The target is HND54_04820, a nucleoid-associated protein from Bacteroidota, and the sequence shown may be one domain of it. The binder is a 121-residue nanobody, numbered sequentially along its chain rather than by an antibody scheme.

Target sequence: MFGDMMGKLQEMKQKSEEVKNRLDTMSVEADAENGLIKVVCTGNRKITSITIDQSLMADGDKEQLEDLTVLAINRALDKAEKVAEAEMAGIAKGMLPGM

Starting nanobody: DVQLQESGGGSVQAGGSLTLSCTASGLTSIFNVLGWYRQAPGKERELIATIMYNGFALYKDSVQGRFIITRDNTGDNTKSTVTLQMNRLKPEDTAVYYCNTYLLVSDDETWGQGTRVTVSS

Predicted complex (target, then binder):
Amino acid sequence: MFGDMMGKLQEMKQKSEEVKNRLDTMSVEADAENGLIKVVCTGNRKITSITIDQSLMADGDKEQLEDLTVLAINRALDKAEKVAEAEMAGIAKGMLPGM
Amino acid sequence: DVQLQESGGGSVQAGGSLTLSCTASGLTSIFNVLGWYRQAPGKERELIATIMYNGFALYKDSVQGRFIITRDNTGDNTKSTVTLQMNRLKPEDTAVYYCNTYLLVSDDETWGQGTRVTVSS
Repeated sequence: MFGDMMGKLQEMKQKSEEVKNRLDTMSVEADAENGLIKVVCTGNRKITSITIDQSLMADGDKEQLEDLTVLAINRALDKAEKVAEAEMAGIAKGMLPGM
Repeated sequence: DVQLQESGGGSVQAGGSLTLSCTASGLTSIFNVLGWYRQAPGKERELIATIMYNGFALYKDSVQGRFIITRDNTGDNTKSTVTLQMNRLKPEDTAVYYCNTYLLVSDDETWGQGTRVTVSS
């Protein structure tokens, strides 16, 4: 009885470490302004690249660039969060009997 | 540093209900479990309910069906509030109840100060 609960907790710990390591190797991409700004992050929400189209540099609108970059970053982080939540949900399913 | 703020507890007659609450702050990822342990006089501290960030919960057999653990998380993953609803309480549920945070990757634990629950016949 206690062994079942404590054993499941230990399994949860082990699987969570595996998920964290897998998320570190994933690439999640989002964009703003129809692809003129692209952001890539890991599944653990670490930004790995930002790409800005030359046309936005030509306009010289600093505020637009800043706003679009923030938007693209937040979209990437939201996607990464959803990926991490889906991976975490898989841990619970794997621990249910017959699943 | 994880910090825990506990509330709730008290005395009730057998068959009554109580709600315990615990807010964990200083969390740095979704890879944690929150839970409740209890310790009756002269007994070992025991894990009675635990809950993952996504709401998946585990219960000790003796409280299954009577206790309900739920969890609310902030959107930035730094704070969570866990609630233990204790229904149909029995004298053997009398104990000090401890909130616990276990960080799944680092093995770090943080314990609350403890909240006394007394169930009289």

The site is mostly helical. One stretch runs from the target's Met5 to Leu23 and mixes hydrophobic residues with lysines. The other runs from Glu81 to about Met95 and offers glutamates, alanines and more methionines. All structures and binding effects described here are computed predictions, not measurements. Each variant is made from the running best and compared with it.

## Variant 1: CDR1 and CDR2

What do V33A, N54D and L58Y do to predicted affinity?

Result: They lower it sharply. In the starting design, Val33 rests on the target's Leu9, Leu58 lies against its Lys8, and Asn54 grazes its Met88, Ala89 and Ala92. The variant cannot be placed reliably on the target, so contacts do not explain the loss.

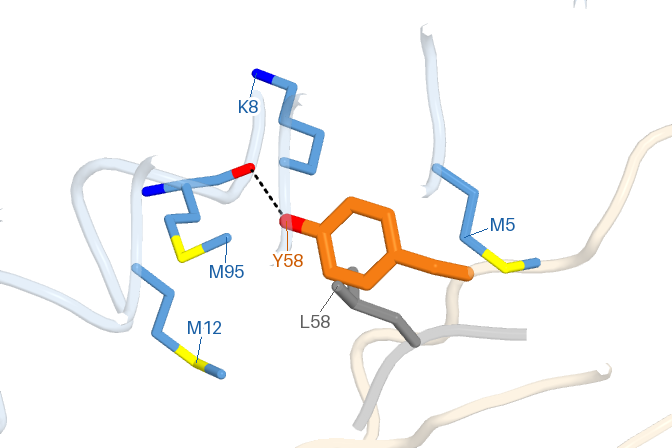
L58Y near the target's Met5, Lys8, Met12 and Met95, with the old side chain gray, the new one orange and target residues blue. The close-ups each come from a single predicted structure, whose polar contacts are dashed; the text goes by what most predictions agree on, which may be fewer bonds.

## Variant 2: position 54

Going by predicted binding, would I regret ordering N54V?

Result: No, it improves. In CDR2, valine packs against the target's Met88, which asparagine only brushed. The binder's Met52, Tyr53 and Leu104 also gain contacts, though Phe56 leaves target Met12. A nonpolar side chain probably suits this methionine and alanine surface better than an amide. N54V is carried forward.

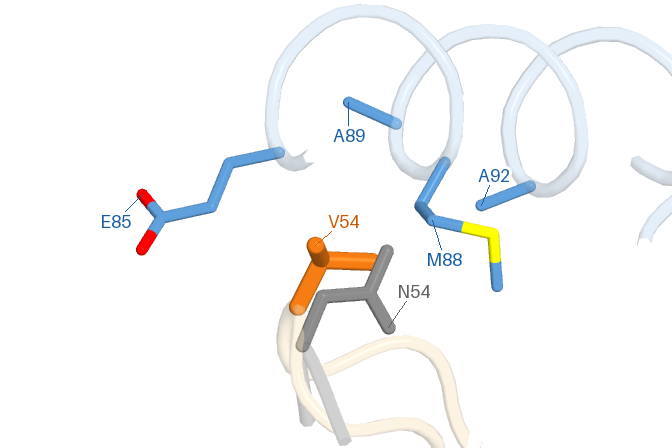
N54V with the target's Glu85, Met88, Ala89 and Ala92.

## Variant 3: positions 31 and 58

Is F31S with L58W a gain, a loss or neutral for predicted binding?

Result: A large loss. Phe31 in CDR1 had bridged both stretches of the target, touching Val19, Lys20, Leu23 and Met88. Serine is probably too small for that, but no dependable pose emerges, and the bulky tryptophan in CDR2 may also contribute.

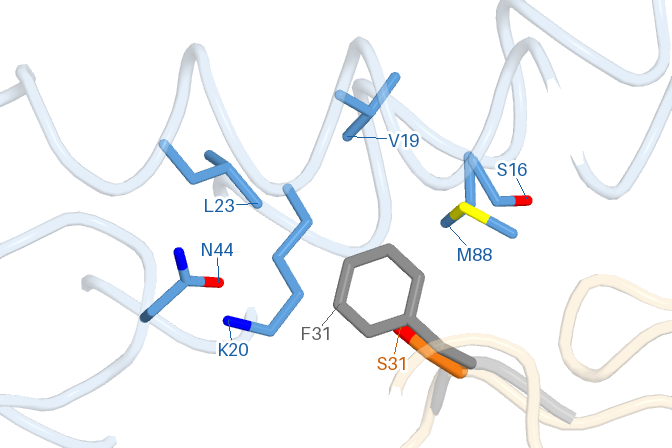
F31S, laid onto the earlier design's pose, near the target's Val19, Lys20, Leu23 and Met88.

## Variant 4: positions 58 and 104

How do L58Y and L104I affect predicted affinity?

Result: They lower it. Tyr58 keeps leucine's contact with target Lys8 and adds Met5, Met12 and Met95. In CDR3, Ile104 gives up target Met12 and Lys13, keeping Ser16 and reaching Glu17. The binder's Met52 also leaves target Met88. A wider reach at one position does not guarantee a better interface.

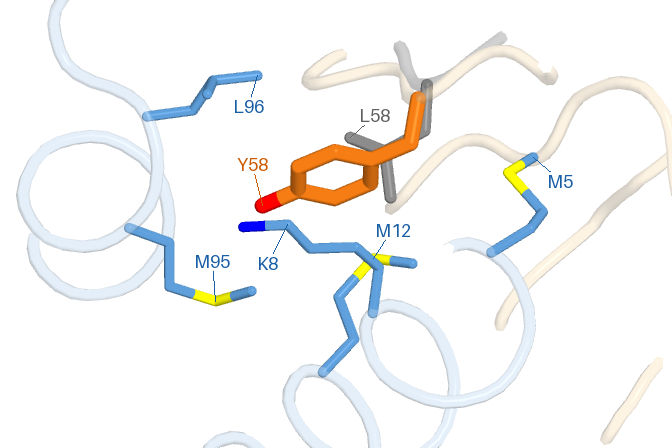
L58Y with the target's Met5, Lys8, Met12 and Met95.

## Variant 5: positions 33, 56 and 58

Would the predictions make me regret ordering V33P, F56L and L58F?

Result: Probably; modelled binding is much worse. Phe56 in CDR2 had covered the target's Ala92, Met95 and Leu96, while Val33 only skimmed its Leu9 and Met12. Proline could distort CDR1, but without a trustworthy pose the cause stays open.

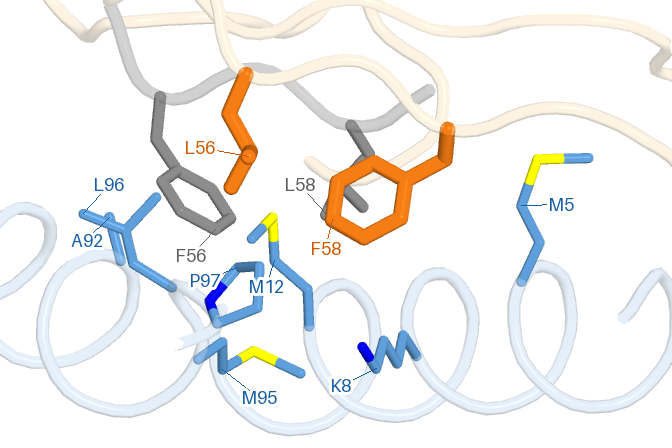
L58F and F56L near the target's Lys8, Met12, Ala92, Met95 and Leu96.

## Variant 6: all three CDRs

Do I30E, M52I and Y102W make a predicted gain, a loss or neither?

Result: A large loss, with no reliable pose. Ile30 in CDR1 had lain on the target's Ala84, Glu85 and Met88, where a glutamate might be repelled by Glu85. Met52 in CDR2 had touched target Met12, Met88 and Ala92, a span that branched isoleucine may fit poorly.

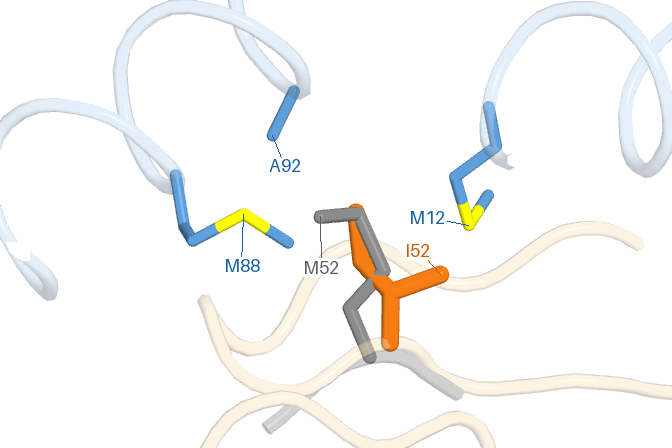
M52I, laid onto the earlier design's pose, near the target's Met12, Met88 and Ala92.

## Variant 7: positions 30, 52 and 104

What happens to predicted affinity with I30W, M52F and L104S?

Result: It falls steeply. Trp30 keeps only target Glu85, and Phe52 lies on target Leu9 and Met12, so both leave Met88. Ser104 has no lasting contact where leucine met target Met12, Lys13 and Ser16. The binder's Val105 and Asp107 lose packing too, which suggests a loosened CDR3.

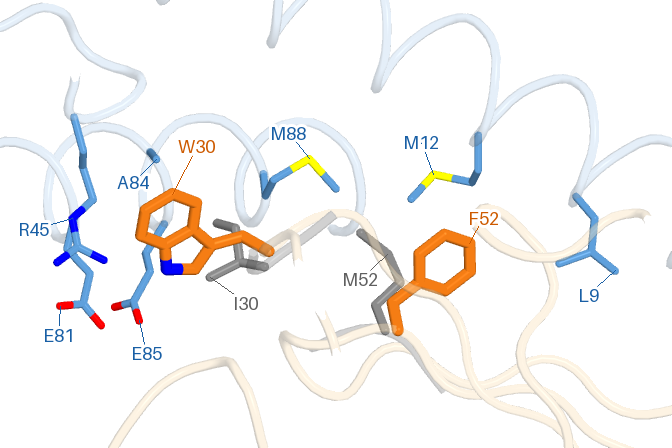
I30W and M52F with the target's Leu9, Met12, Ala84, Glu85 and Met88.

## Variant 8: positions 30 and 53

Is I30V with Y53R an order I'd regret, judging by predicted binding?

Result: No, it improves. Val30 preserves isoleucine's contacts. In CDR2, tyrosine had simply leaned on target Glu85, whereas Arg53 forms salt bridges with both Glu81 and Glu85. The binder's Asn77 also hydrogen-bonds to Glu85. Charge pairing is a plausible explanation, though neither change is made alone here. Both are carried forward.

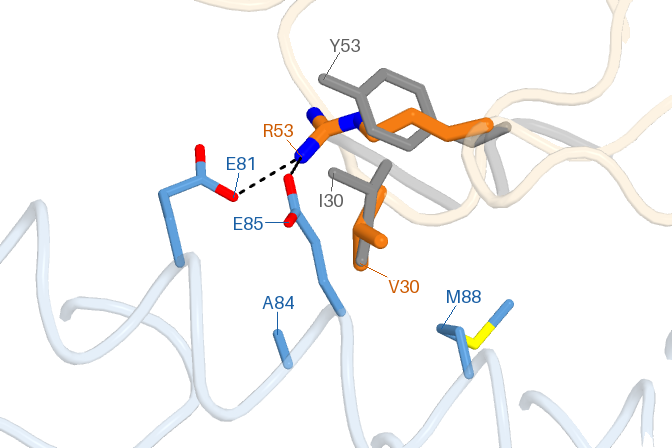
I30V and Y53R with the target's Glu81, Ala84, Glu85 and Met88.

## Variant 9: CDR3

Should Y102W with D107E be labelled a predicted gain, loss or neutral?

Result: Neutral. Tyr102 hardly reaches target Lys13, and tryptophan only grazes Lys13 and Leu9. Glu107 loses aspartate's salt bridge to Lys13, which suggests that this bridge contributes little. The running best stays.

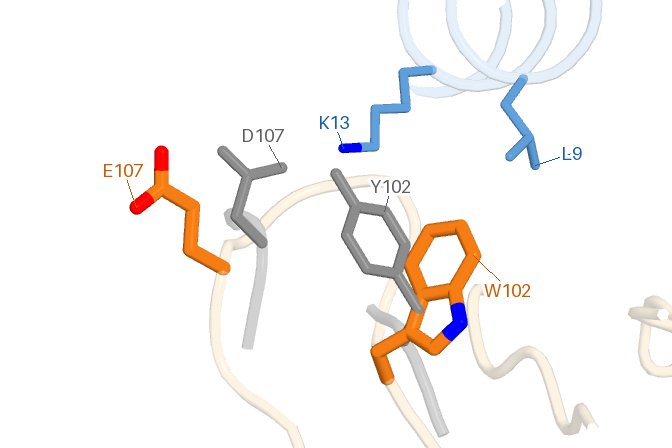
Y102W and D107E near the target's Leu9 and Lys13.

## Variant 10: positions 56, 58 and 107

What do F56Y, L58M and D107E do to predicted affinity?

Result: They lower it greatly. Tyr56 drops target Met95, and Met58 drops target Met5. Glu107 pairs with target Lys13 but sits near the like-charged Glu17. The binder's Val30, Arg53 and Val54 all lose some packing. D107E also appears in a neutral variant, so suspicion leans toward the CDR2 changes.

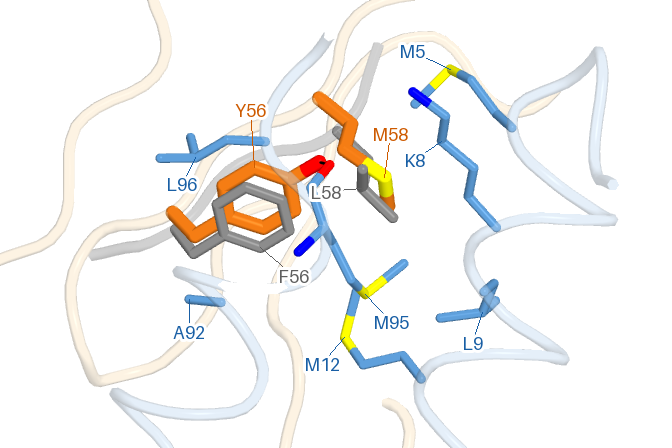
F56Y and L58M with the target's Met5, Lys8, Met12, Ala92 and Met95.

## Variant 11: positions 28, 59 and 102

Would I regret ordering T28L, Y59S and Y102M, as far as predicted binding goes?

Result: No, it gets better. Met102 settles against the target's Leu9 and Lys13, where tyrosine made only glancing contact, and the binder's framework Leu47 gains target Met6 and Leu9. Position 28 in CDR1 has no stable contact before or after, and position 59 in CDR2 stays marginal. Flexible methionine may fit where rings do not, but its effect is not isolated. All three changes are carried forward.

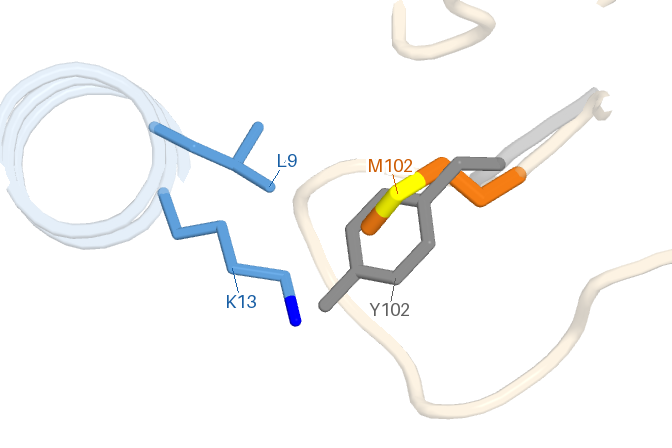
Y102M with the target's Leu9 and Lys13.

## Variant 12: positions 31 and 58

Does F31L with L58D count as a predicted gain, a loss or neutral?

Result: A large loss. Leu31 holds target Met88 but no longer reaches Val19 or Lys20. Asp58 forms a salt bridge with target Lys8 but abandons Met12. The new charge pair apparently cannot make up for the lost nonpolar packing.

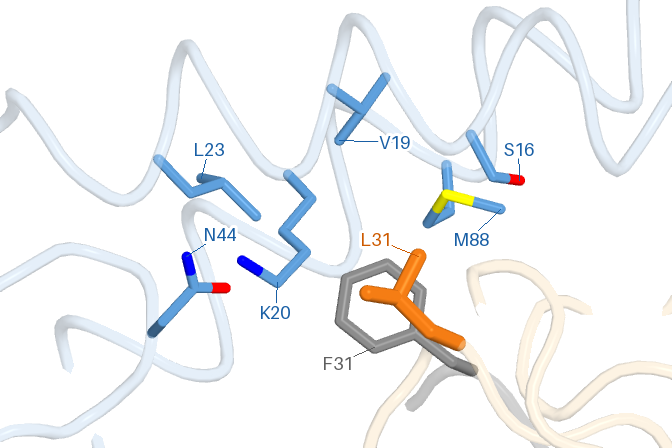
F31L near the target's Val19, Lys20, Leu23 and Met88.

## Variant 13: positions 52, 58 and 104

How does predicted affinity respond to M52N, L58F and L104W?

Result: It drops sharply. Met52 had linked the target's Met12 and Met88, while short, polar Asn52 merely brushes Met88. Phe58 adds target Met95, and Trp104 trades target Ser16 for Leu9. Losing the methionine link may matter most, though the larger rings could also fit poorly.

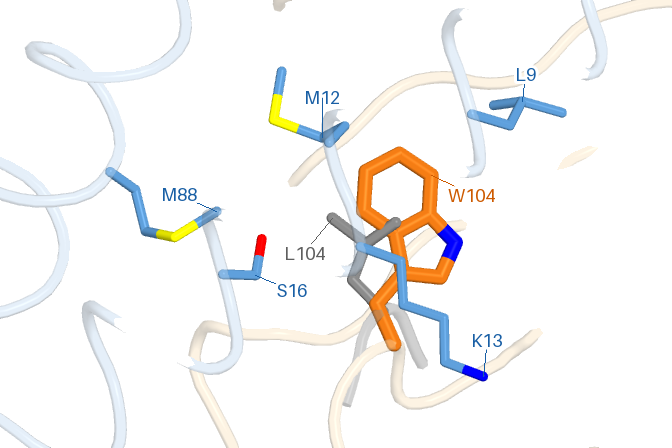
L104W with the target's Leu9, Met12, Lys13 and Ser16.

## Variant 14: positions 30 and 104

On predicted binding, is V30P with L104I something I'd regret ordering?

Result: Probably; it is much worse. Pro30 touches target Glu81 and Ala84, giving up Glu85 and Met88. Ile104 keeps target Met12 and Lys13 but loses Ser16. Proline restricts the backbone and isoleucine branches close to it, so either could disturb its loop's fit.

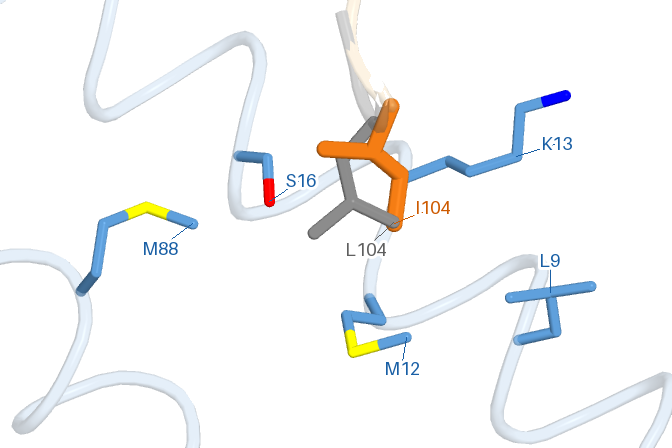
L104I with the target's Met12, Lys13 and Ser16.

## Variant 15: CDR1

Are V30I and F31D together a predicted gain, a loss or neutral?

Result: A loss. Ile30 makes the same contacts as valine. Asp31 loses target Val19 and Lys20 and scarcely touches Met88, so a small charged residue on this largely nonpolar patch is the likelier cause.

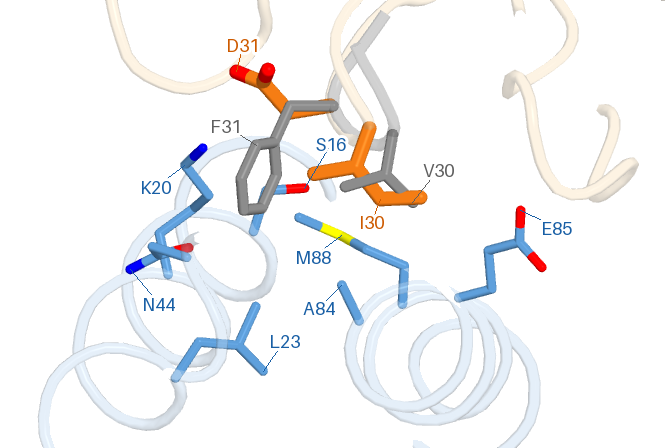
V30I and F31D near the target's Lys20, Ala84, Glu85 and Met88.

## Variant 16: position 31

What does F31V do to predicted affinity?

Result: It lowers it greatly. Valine retains target Met88 but falls short of Val19 and Lys20, and the binder's Val105 leaves target Glu17. This single change suggests that being hydrophobic is not enough here: the side chain seems to need phenylalanine's size and reach.

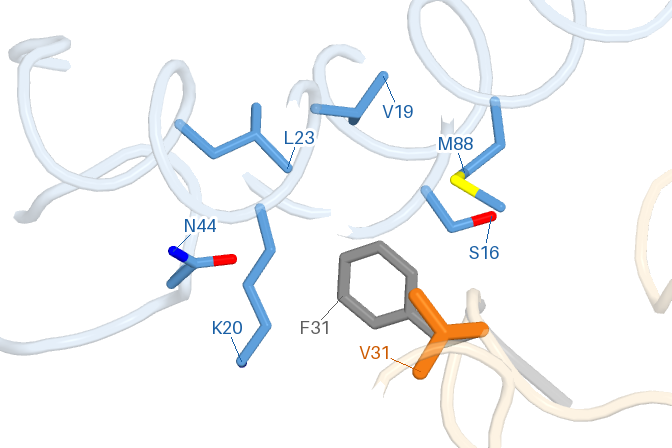
F31V near the target's Val19, Lys20, Leu23 and Met88.

## Variant 17: positions 31, 54 and 58

Given the predictions, would I regret ordering F31L, V54N and L58D?

Result: Probably; modelled binding is far worse. This repeats the changes of variant 12 and restores asparagine where Val54 had packed against target Glu85 and Met88. No convincing pose remains, so the individual effects cannot be read from contacts.

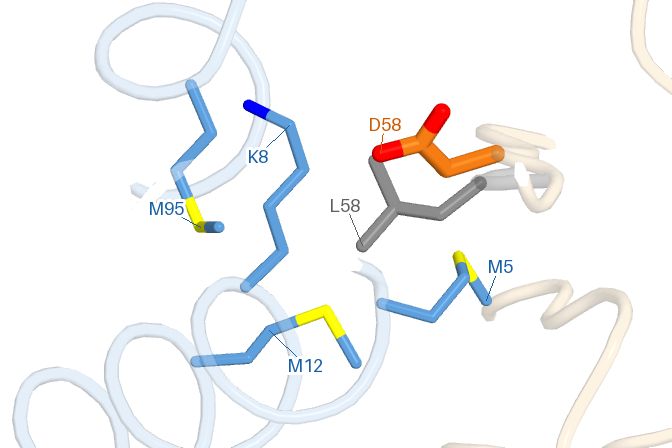
L58D, laid onto the earlier design's pose, near the target's Met5, Lys8, Met12 and Met95.

## Variant 18: CDR2

For predicted binding, is V54E with F56V a gain, a loss or neutral?

Result: A loss. Glu54 keeps target Met88 and trades Glu85 for Ala89, placing a negative charge near an already acidic stretch. Val56 holds only target Ala92, losing Met12 and Met95. Either change could be responsible.

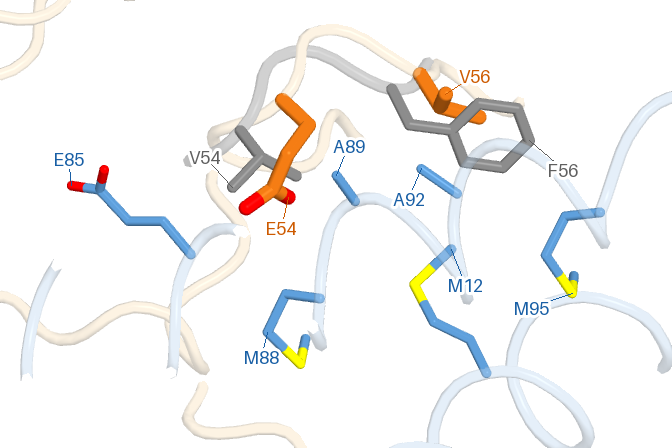
V54E and F56V with the target's Met12, Glu85, Met88, Ala89, Ala92 and Met95.

## Variant 19: position 56

What does F56I do to predicted affinity?

Result: It leaves it about the same. Isoleucine also gives up target Met12 and Met95, but keeps Ala92 and adds Ala89. The ring therefore looks dispensable, which hints that V54E or valine's smaller size explains variant 18. The running best stays.

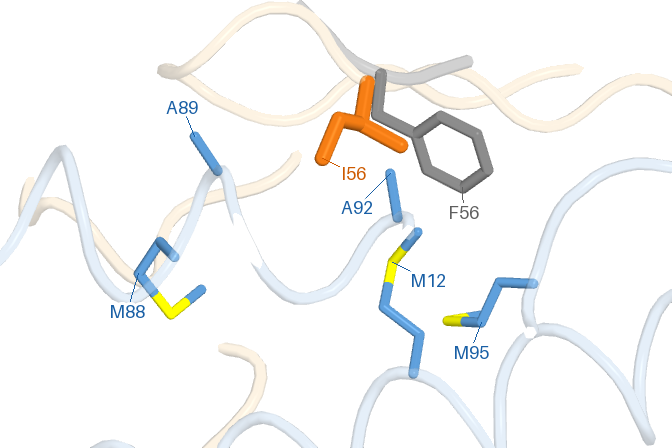
F56I with the target's Met12, Ala89, Ala92 and Met95.

## The best design

Variant 11 is the best overall, carrying T28L, I30V, Y53R, N54V, Y59S and Y102M. It is predicted to bind far better than the starting design, with a confidently modelled interface.

Final nanobody: DVQLQESGGGSVQAGGSLTLSCTASGLLSVFNVLGWYRQAPGKERELIATIMRVGFALSKDSVQGRFIITRDNTGDNTKSTVTLQMNRLKPEDTAVYYCNTMLLVSDDETWGQGTRVTVSS

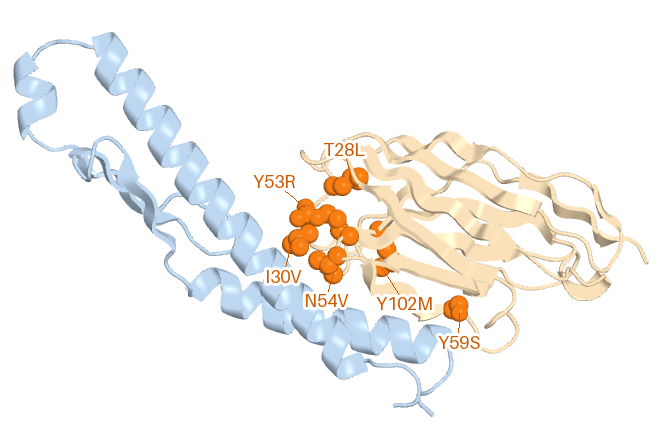
The final complex, with the target pale blue, the binder pale orange and side chains that differ from the start as orange spheres.

## What this target wants

The predictions favor well-fitted nonpolar side chains across the target's Met12 and Met88, with a positive charge beside its Glu81 and Glu85. The clearest evidence is for the binder's Phe31, which links target Val19 and Lys20 to Met88, and for a small hydrophobic residue such as Val54 on Met88. Position 56 accepts phenylalanine or isoleucine over target Ala92.

Evidence from combined changes favors valine or isoleucine at binder position 30, arginine at 53 and methionine at 102. It also favors keeping Met52 between the target's two central methionines, Leu58 on its Met5, Lys8 and Met12, and Leu104 on its Met12, Lys13 and Ser16. Every variant replacing one of those three binder residues fares worse, though none is replaced alone.

The predictions argue against shrinking Phe31, placing acidic residues at 30 or 54, putting proline in CDR1, and trading Leu58 for a ring or a charge.